# Editing a minibinder against a mycobacterial F420-dependent enzyme

The starting design is a 68-residue minibinder aimed at a PPOX class F420-dependent enzyme from Mycobacteriaceae.

Target: MRLNQAARQVIGEGVNATLVTLSPKGNPQVSAVWVGLEETPRGDELVTGHLKEHVKVKNMRQQSLVVVGIFDPNPDHWEGVVRPFLRLTGTATVEEADIVELERKLAKAVGNPEIDWPPSGYENGYLTRIHIDKVGGMGPWDAGPGTRMTDIVHDR

Starting design: SPSEELDRIVDRIKRLVDAGEPSAEDLVRLLSAAAALLMYEAGVSDFEIEVDPGNVDGFREAVRELLQ

Predicted complex (target, then binder):
Amino acid sequence: MRLNQAARQVIGEGVNATLVTLSPKGNPQVSAVWVGLEETPRGDELVTGHLKEHVKVKNMRQQSLVVVGIFDPNPDHWEGVVRPFLRLTGTATVEEADIVELERKLAKAVGNPEIDWPPSGYENGYLTRIHIDKVGGMGPWDAGPGTRMTDIVHDR
Amino acid sequence: SPSEELDRIVDRIKRLVDAGEPSAEDLVRLLSAAAALLMYEAGVSDFEIEVDPGNVDGFREAVRELLQ
Repeated sequence: MRLNQAARQVIGEGVNATLVTLSPKGNPQVSAVWVGLEETPRGDELVTGHLKEHVKVKNMRQQSLVVVGIFDPNPDHWEGVVRPFLRLTGTATVEEADIVELERKLAKAVGNPEIDWPPSGYENGYLTRIHIDKVGGMGPWDAGPGTRMTDIVHDR
Repeated sequence: SPSEELDRIVDRIKRLVDAGEPSAEDLVRLLSAAAALLMYEAGVSDFEIEVDPGNVDGFREAVRELLQ
């Protein structure tokens, strides 16, 4: 599917997210990741990368169903202490790839001030693409394609 | 505090499991909230935790260790 403008604003050029994968037993596993958003001819995809074949990578290779959770980091969008929460259900694919440029872009977007992210080795990392199947959570994610977060907080 | 808020989220997970009717959506929402607290309020940016519905107390202990 394709995300509306409000959901795109939350992700921006890259954002901190939670990734839920399923173990072979069917148990959920939760991880911290950075995710970006890419448009494709088949719909929107999240992209993230990993240095190693972590448990989450092994999980996604044997069960492609994933859920990504994103709390809106922009306080201008919050209602008091309540943060909008974007939940994305998707289908993951993993491939071995050079992820250096992806990691640089994501680190910059999330405000990582580290001098030279990524460290060595990311030329031989793992690229995860998540085709977005469903949107949910708390926010205007089901509204029309042009709906923006600013229309909710700042129109007053 | 982050520790008290995380304990409350774990308690909600346990109540869903003990009721015998945990929806996957509710579990994922609560797990995502716990992960967000770890990242944004406790400054824990690197974690990978499996949650066994038969051992929610194990998840609580893993979260508490990350807060150390």

The binder's second helix lies across the target's strands, meeting target Thr18, Val20, Val67, Phe71 and Phe85. An extended binder loop, from Phe47 to Val51, forms backbone hydrogen bonds with target Pro28, Val30 and Ala32.

Every structure here is computed, and each effect on binding is judged from a modelled interface rather than measured. Each round edits the binder and compares the result with the baseline, the best design so far.

## Round 1: Glu50 to Tyr

Glu50, in the binder's loop, hydrogen-bonds to target Ser23 and Asn27 and touches target Gln29. Tyrosine comes out behind in the prediction, with no reliable placement on the target. Its stiff ring may be unable to reproduce the carboxylate's hydrogen bonds.

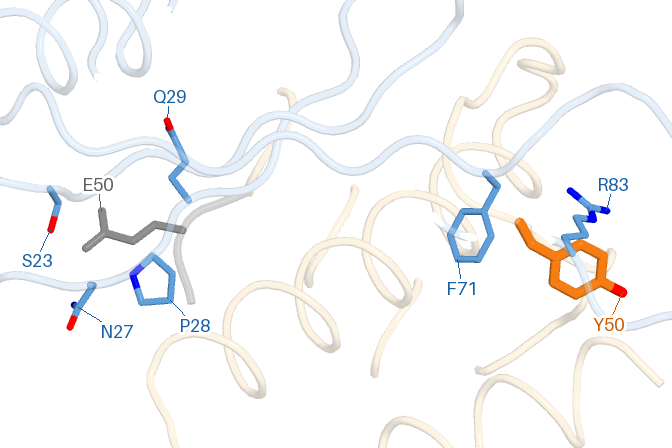
Glu50 to Tyr, overlaid on the earlier pose near target Ser23, Asn27 and Gln29, with the old side chain gray, the new one orange and target residues blue. In every panel, a dashed line is a polar contact in that particular model; the text counts only contacts that most of the models share.

## Round 2: Phe47 to Leu

Phe47 rests against target Val30, Ser31 and Ala32, and its backbone bonds to the last of these. With leucine, predicted affinity decreases and the pose becomes uncertain. Leucine is also hydrophobic, but probably covers this stretch less well than a broad ring.

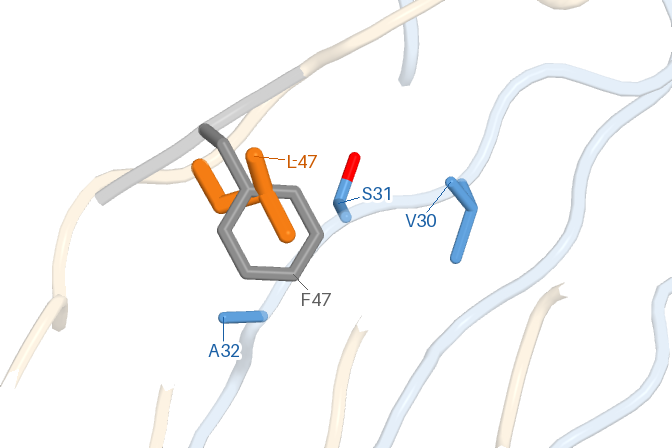
Phe47 to Leu beside target Val30, Ser31 and Ala32.

## Round 3: Glu50 to Pro

Proline now replaces the glutamate that bonds to target Ser23 and Asn27. The predicted effect is strongly negative, and no dependable pose emerges. Proline has no polar side chain, and its ring may also distort the backbone that pairs with the target.

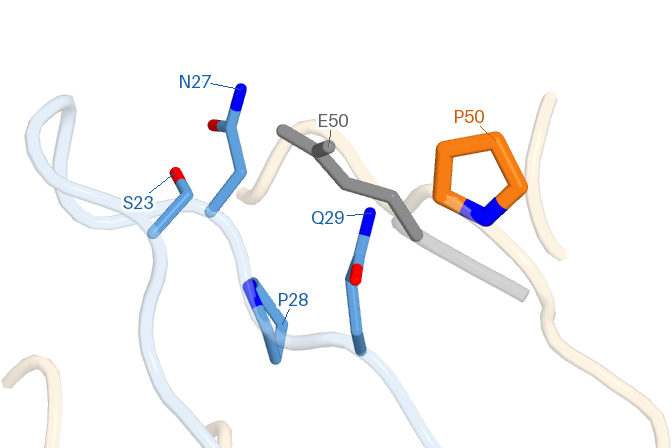
Glu50 to Pro near target Ser23, Asn27, Pro28 and Gln29.

## Round 4: Ala33 to Ser, Glu48 to Ala, Pro53 to Gln

Ala33, in the second helix, grazes target Phe71, and Pro53, in the loop, grazes target Asn27. Glu48 hydrogen-bonds to target Gln29 and the backbone of target Val55, and forms a salt bridge with target Lys56. The trio comes out far behind in the prediction, without a settled pose. Losing Glu48's polar network is a plausible cause, though no edit is isolated.

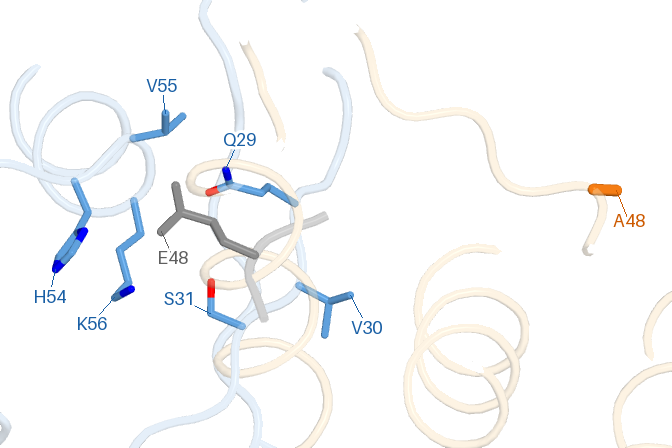
Glu48 to Ala, overlaid on the earlier pose near target Gln29, Val55 and Lys56.

## Round 5: Arg29 to Met, Met39 to Phe, Glu50 to Tyr

In the helix, Arg29 brushes target Phe85, while Met39 contacts target Asn16, Ala17 and Ala32. Glu50 again gives up its carboxylate. Predicted affinity decreases sharply, and the binder's position is unresolved. Tyr50 is unfavorable alone, so the helix edits may add to the loss, but their shares are unknown.

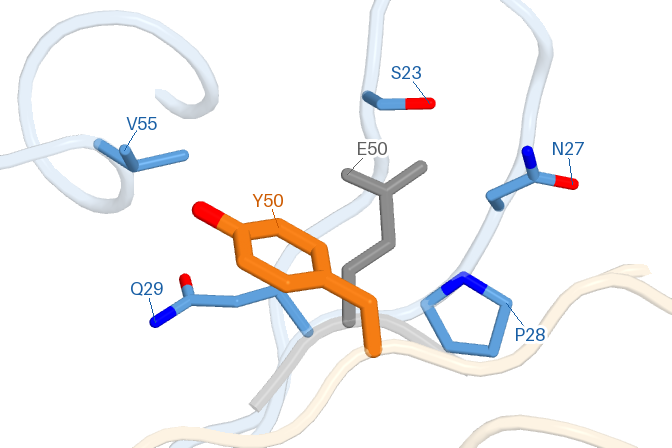
Glu50 to Tyr near target Ser23, Asn27 and Gln29.

## Round 6: Val51 to Leu

Val51, in the loop, meets the target through a backbone hydrogen bond with its Pro28. For leucine, the predicted effect is strongly positive. The bond persists, and the side chain now nestles against target Pro28. Leucine's extra reach probably lets it bury that nonpolar ring. Leu51 joins the baseline.

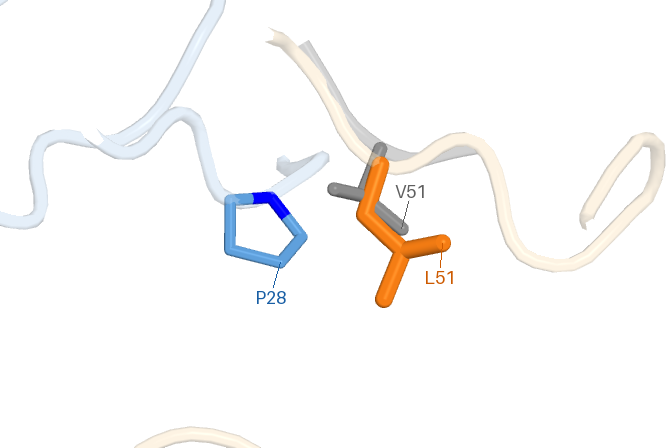
Val51 to Leu beside target Pro28.

## Round 7: Asp52 to Gly

Asp52, next along the loop, makes only glancing contact with target Asn27. Glycine lands far behind in the prediction, with no trustworthy pose. So faint a contact does not explain this, although glycine's flexibility could loosen the loop.

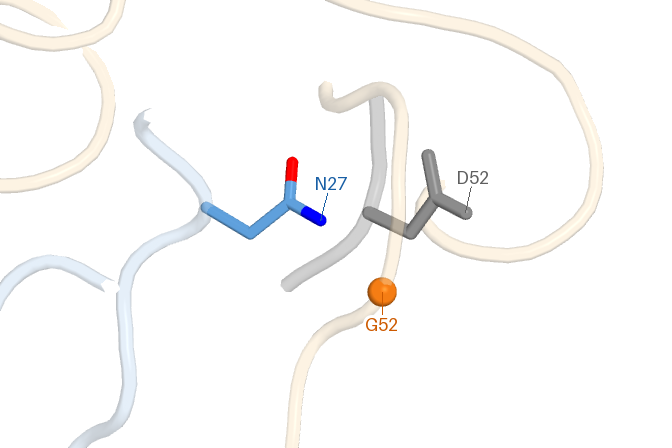
Asp52 to Gly near target Asn27.

## Round 8: Ala36 to Glu

Ala36, in the second helix, sits against target Phe71. With glutamate, predicted affinity increases greatly. Glu36 keeps that contact and adds a salt bridge with target Arg83. Elsewhere, binder Arg29 settles against target Phe71 and Phe85, and binder Val28 reaches target Arg87. Binder Met39 loses target Asn16, and binder Phe47 loses its backbone bond. The larger side chain may seat the helix better, with the charge pair a possible help. Glu36 is carried forward.

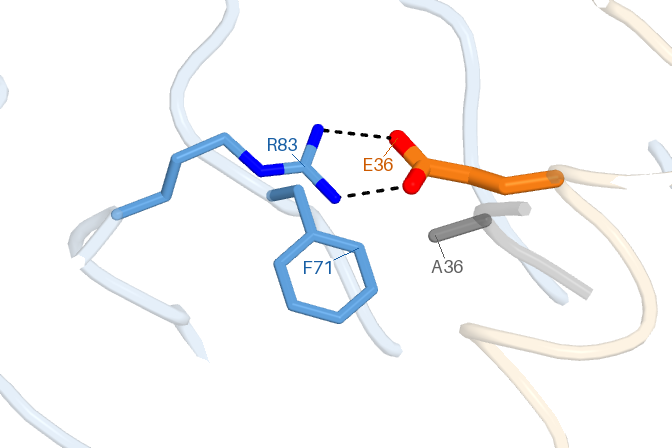
Ala36 to Glu with target Phe71 and Arg83.

## Round 9: Val28 to Leu, Arg29 to His, Pro53 to Glu

Val28 lies against target Val67, Phe85 and Arg87, Arg29 against target Phe71 and Phe85, and Pro53 skims target Asn27. Together the edits have a large negative predicted effect and leave the pose in doubt. Leucine might crowd Val28's site, but the other edits could equally be responsible.

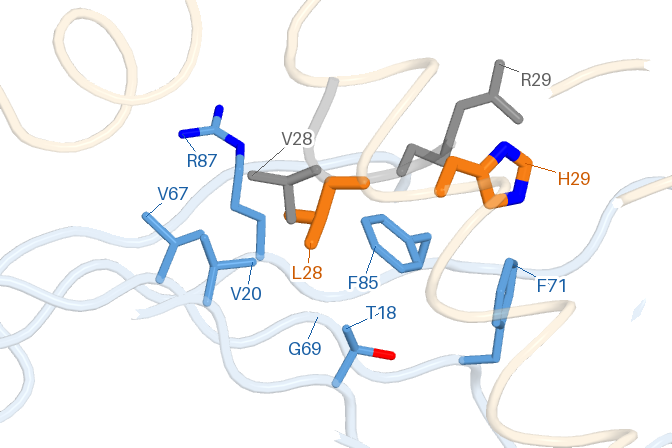
Val28 to Leu and Arg29 to His among target Val20, Val67, Phe71, Phe85 and Arg87.

## Round 10: Ala33 to Trp, Glu48 to Tyr, Asp52 to Tyr

Ala33 and Asp52 lightly touch target Phe71 and Asn27, respectively, while Glu48 holds target Gln29, Val55 and Lys56. This aromatic set comes out far behind in the prediction and finds no convincing placement. Added bulk, the missing salt bridge or both could account for it.

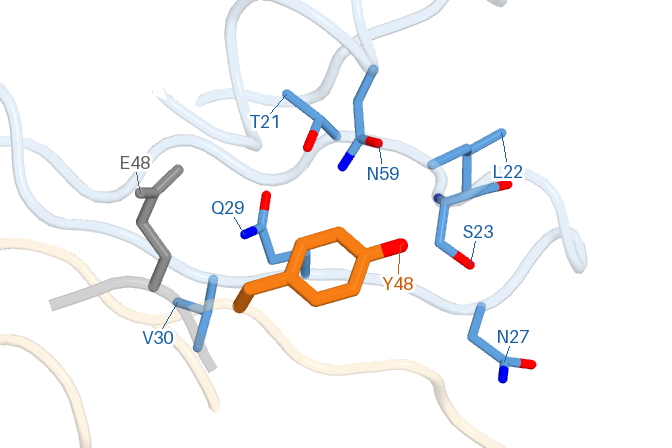
Glu48 to Tyr, overlaid on the earlier pose near target Leu22, Gln29 and Val30.

## Round 11: Ser45 to Thr

Ser45, in the loop, just reaches target Ala32. Threonine adds only a methyl group, yet predicted affinity decreases steeply and the pose is unclear. The contacts offer no explanation.

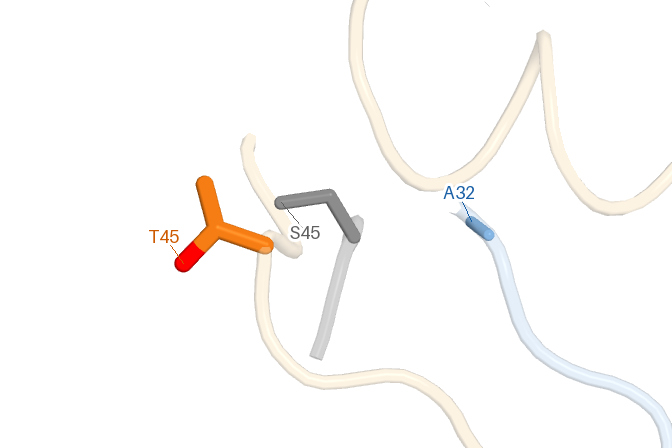
Ser45 to Thr near target Ala32.

## Round 12: Ala33 to Leu

Ala33, at the fringe of target Phe71, now changes alone. The predicted effect is heavily negative, with no secure pose. Serine and tryptophan also appear in losing combinations, so this position may suit a small, helix-favoring residue.

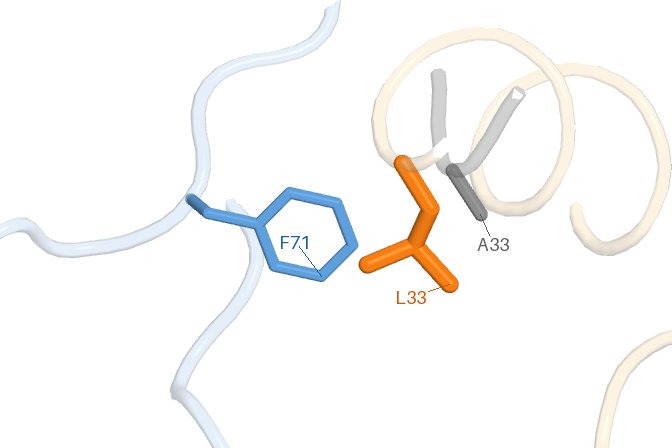
Ala33 to Leu near target Phe71.

## Round 13: Val44 to Leu

Val44, in the loop, has no consistent contact with the target. The leucine variant falls far behind in the prediction and cannot be placed reliably. Interface contacts cannot account for this, so the cause may lie in the binder's own shape.

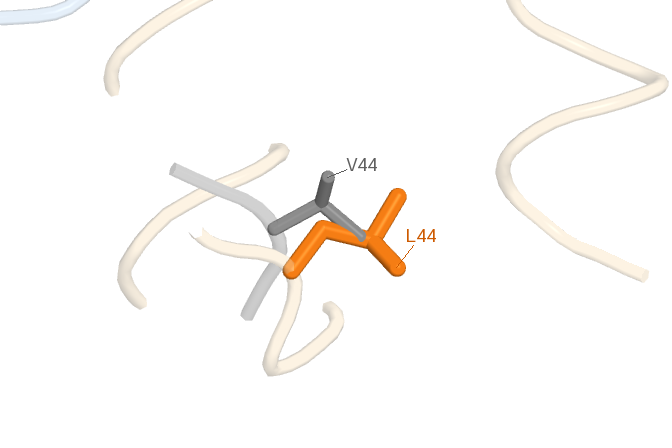
Val44 to Leu, with no target residue close enough to draw.

## Round 14: Arg29 to Asn, Glu48 to Asn, Leu51 to Ile

Arg29 leans on target Phe71 and Phe85, Glu48 pairs with target Lys56, and Leu51 covers target Pro28. Predicted affinity decreases markedly, and the arrangement is uncertain. Asparagine is shorter than either residue it replaces and uncharged, while isoleucine branches closer to the backbone than leucine. Any of these could weaken the fit.

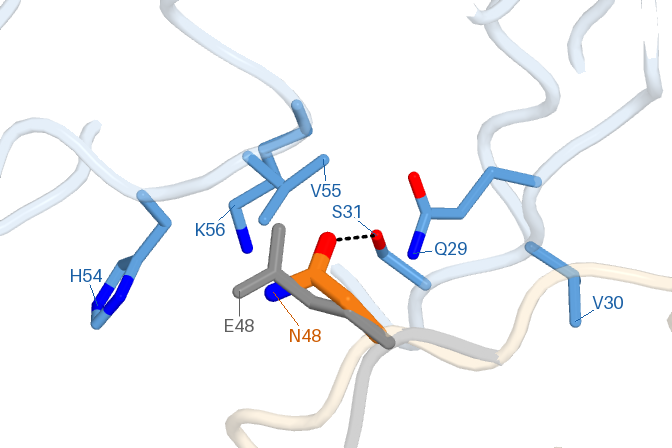
Glu48 to Asn near target Gln29, Val55 and Lys56.

## Round 15: Arg29 to Tyr, Leu30 to Pro, Ser45 to Thr

Arg29 contacts target Phe71 and Phe85, its helix neighbor Leu30 has no lasting target contact, and Ser45 grazes target Ala32. The combination comes out ahead in the prediction. Tyr29 keeps both phenylalanines and adds target Met138, while binder Glu25 gains target Thr89. Pro30 stays off the interface, and Thr45 remains peripheral.

An aromatic ring plausibly suits this hydrophobic patch, but Tyr29 is not tested alone. Proline usually strains a helix and Thr45 is unfavorable by itself, so context seems to matter. All three edits enter the baseline.

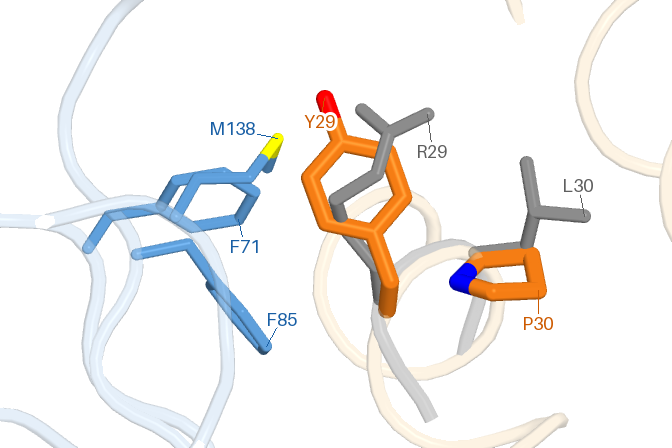
Arg29 to Tyr and Leu30 to Pro, with target Phe71, Phe85 and Met138.

## Round 16: Leu31 to Ile, Glu48 to Val, Leu51 to Tyr

Leu31, in the helix, touches target Val20, Pro28 and Val30. Glu48 grips target Gln29, Val55 and Lys56, and Leu51 meets target Pro28. The predicted effect is strongly negative.

Ile31 retains only target Val30, and Val48 only target Gln29, while Tyr51 preserves the contacts with target Pro28. Binder Phe47 loses target Val30, although binder Ala33 gains packing with target Phe71 and binder Glu50 bonds to target Gln29. Thinner packing and the loss of Glu48's bonds probably outweigh these gains.

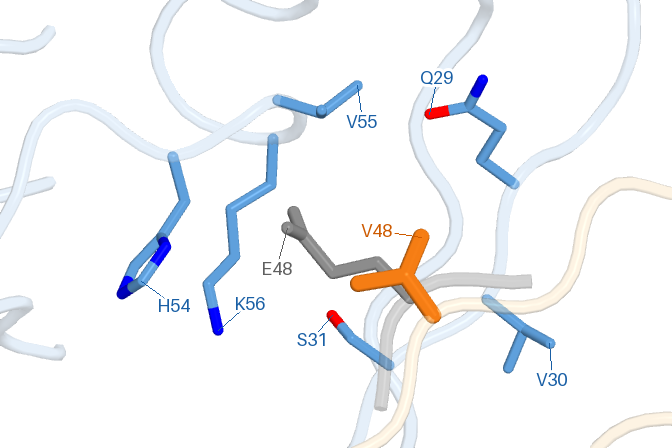
Glu48 to Val near target Gln29, Val55 and Lys56.

## Round 17: Glu36 to Val

Glu36 touches target Phe71 and forms a salt bridge with target Arg83. With valine, predicted affinity is essentially unchanged. Val36 keeps the Phe71 contact without the salt bridge, suggesting that filling this space matters more than charge, or that hydrophobic contact compensates. The baseline keeps Glu36.

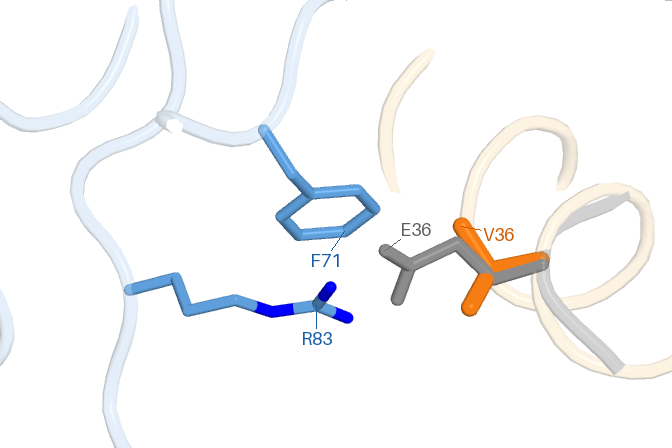
Glu36 to Val with target Phe71 and Arg83.

## What the target wants from a binder

The best design comes from round 15 and carries Tyr29, Pro30, Glu36, Thr45 and Leu51. It comes out far ahead of the start in the prediction, with a confidently modelled interface.

Final design: SPSEELDRIVDRIKRLVDAGEPSAEDLVYPLSAAAELLMYEAGVTDFEIELDPGNVDGFREAVRELLQ

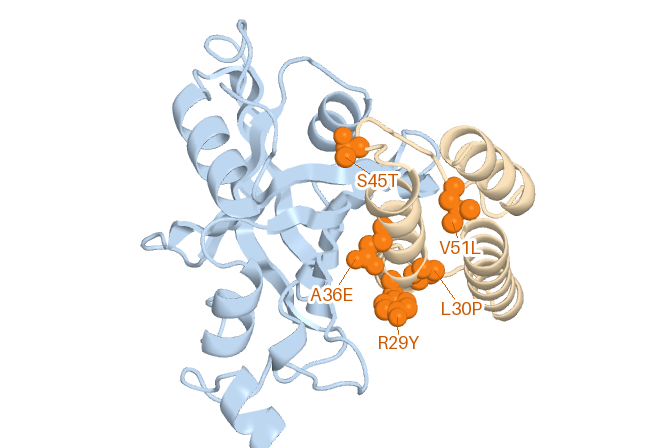
The final complex, with the target pale blue, the binder pale orange and side chains that differ from the start as orange spheres.

Along the binder's helix, the predictions favor hydrophobic cover for target Val20, Val30, Val67, Phe71 and Phe85, supplied by Val28, Tyr29 and Leu31. Position 36 appears to want more than alanine against target Phe71, with glutamate and valine serving similarly. Binder Ser32 and Glu25, never edited, add polar links to target Thr18, Thr89 and Lys134.

Along the binder's loop, they favor backbone pairing through Ile49 and Leu51, an aromatic ring at 47, and leucine at 51 against target Pro28. Glutamate is preferred at 50, facing target Ser23 and Asn27, and probably at 48, facing target Lys56, although 48 only changes alongside other positions.

The predictions argue against replacing those loop glutamates, enlarging binder Ala33 or putting glycine at 52. They also advise care at binder positions 44 and 45, where even conservative edits can be costly despite little target contact.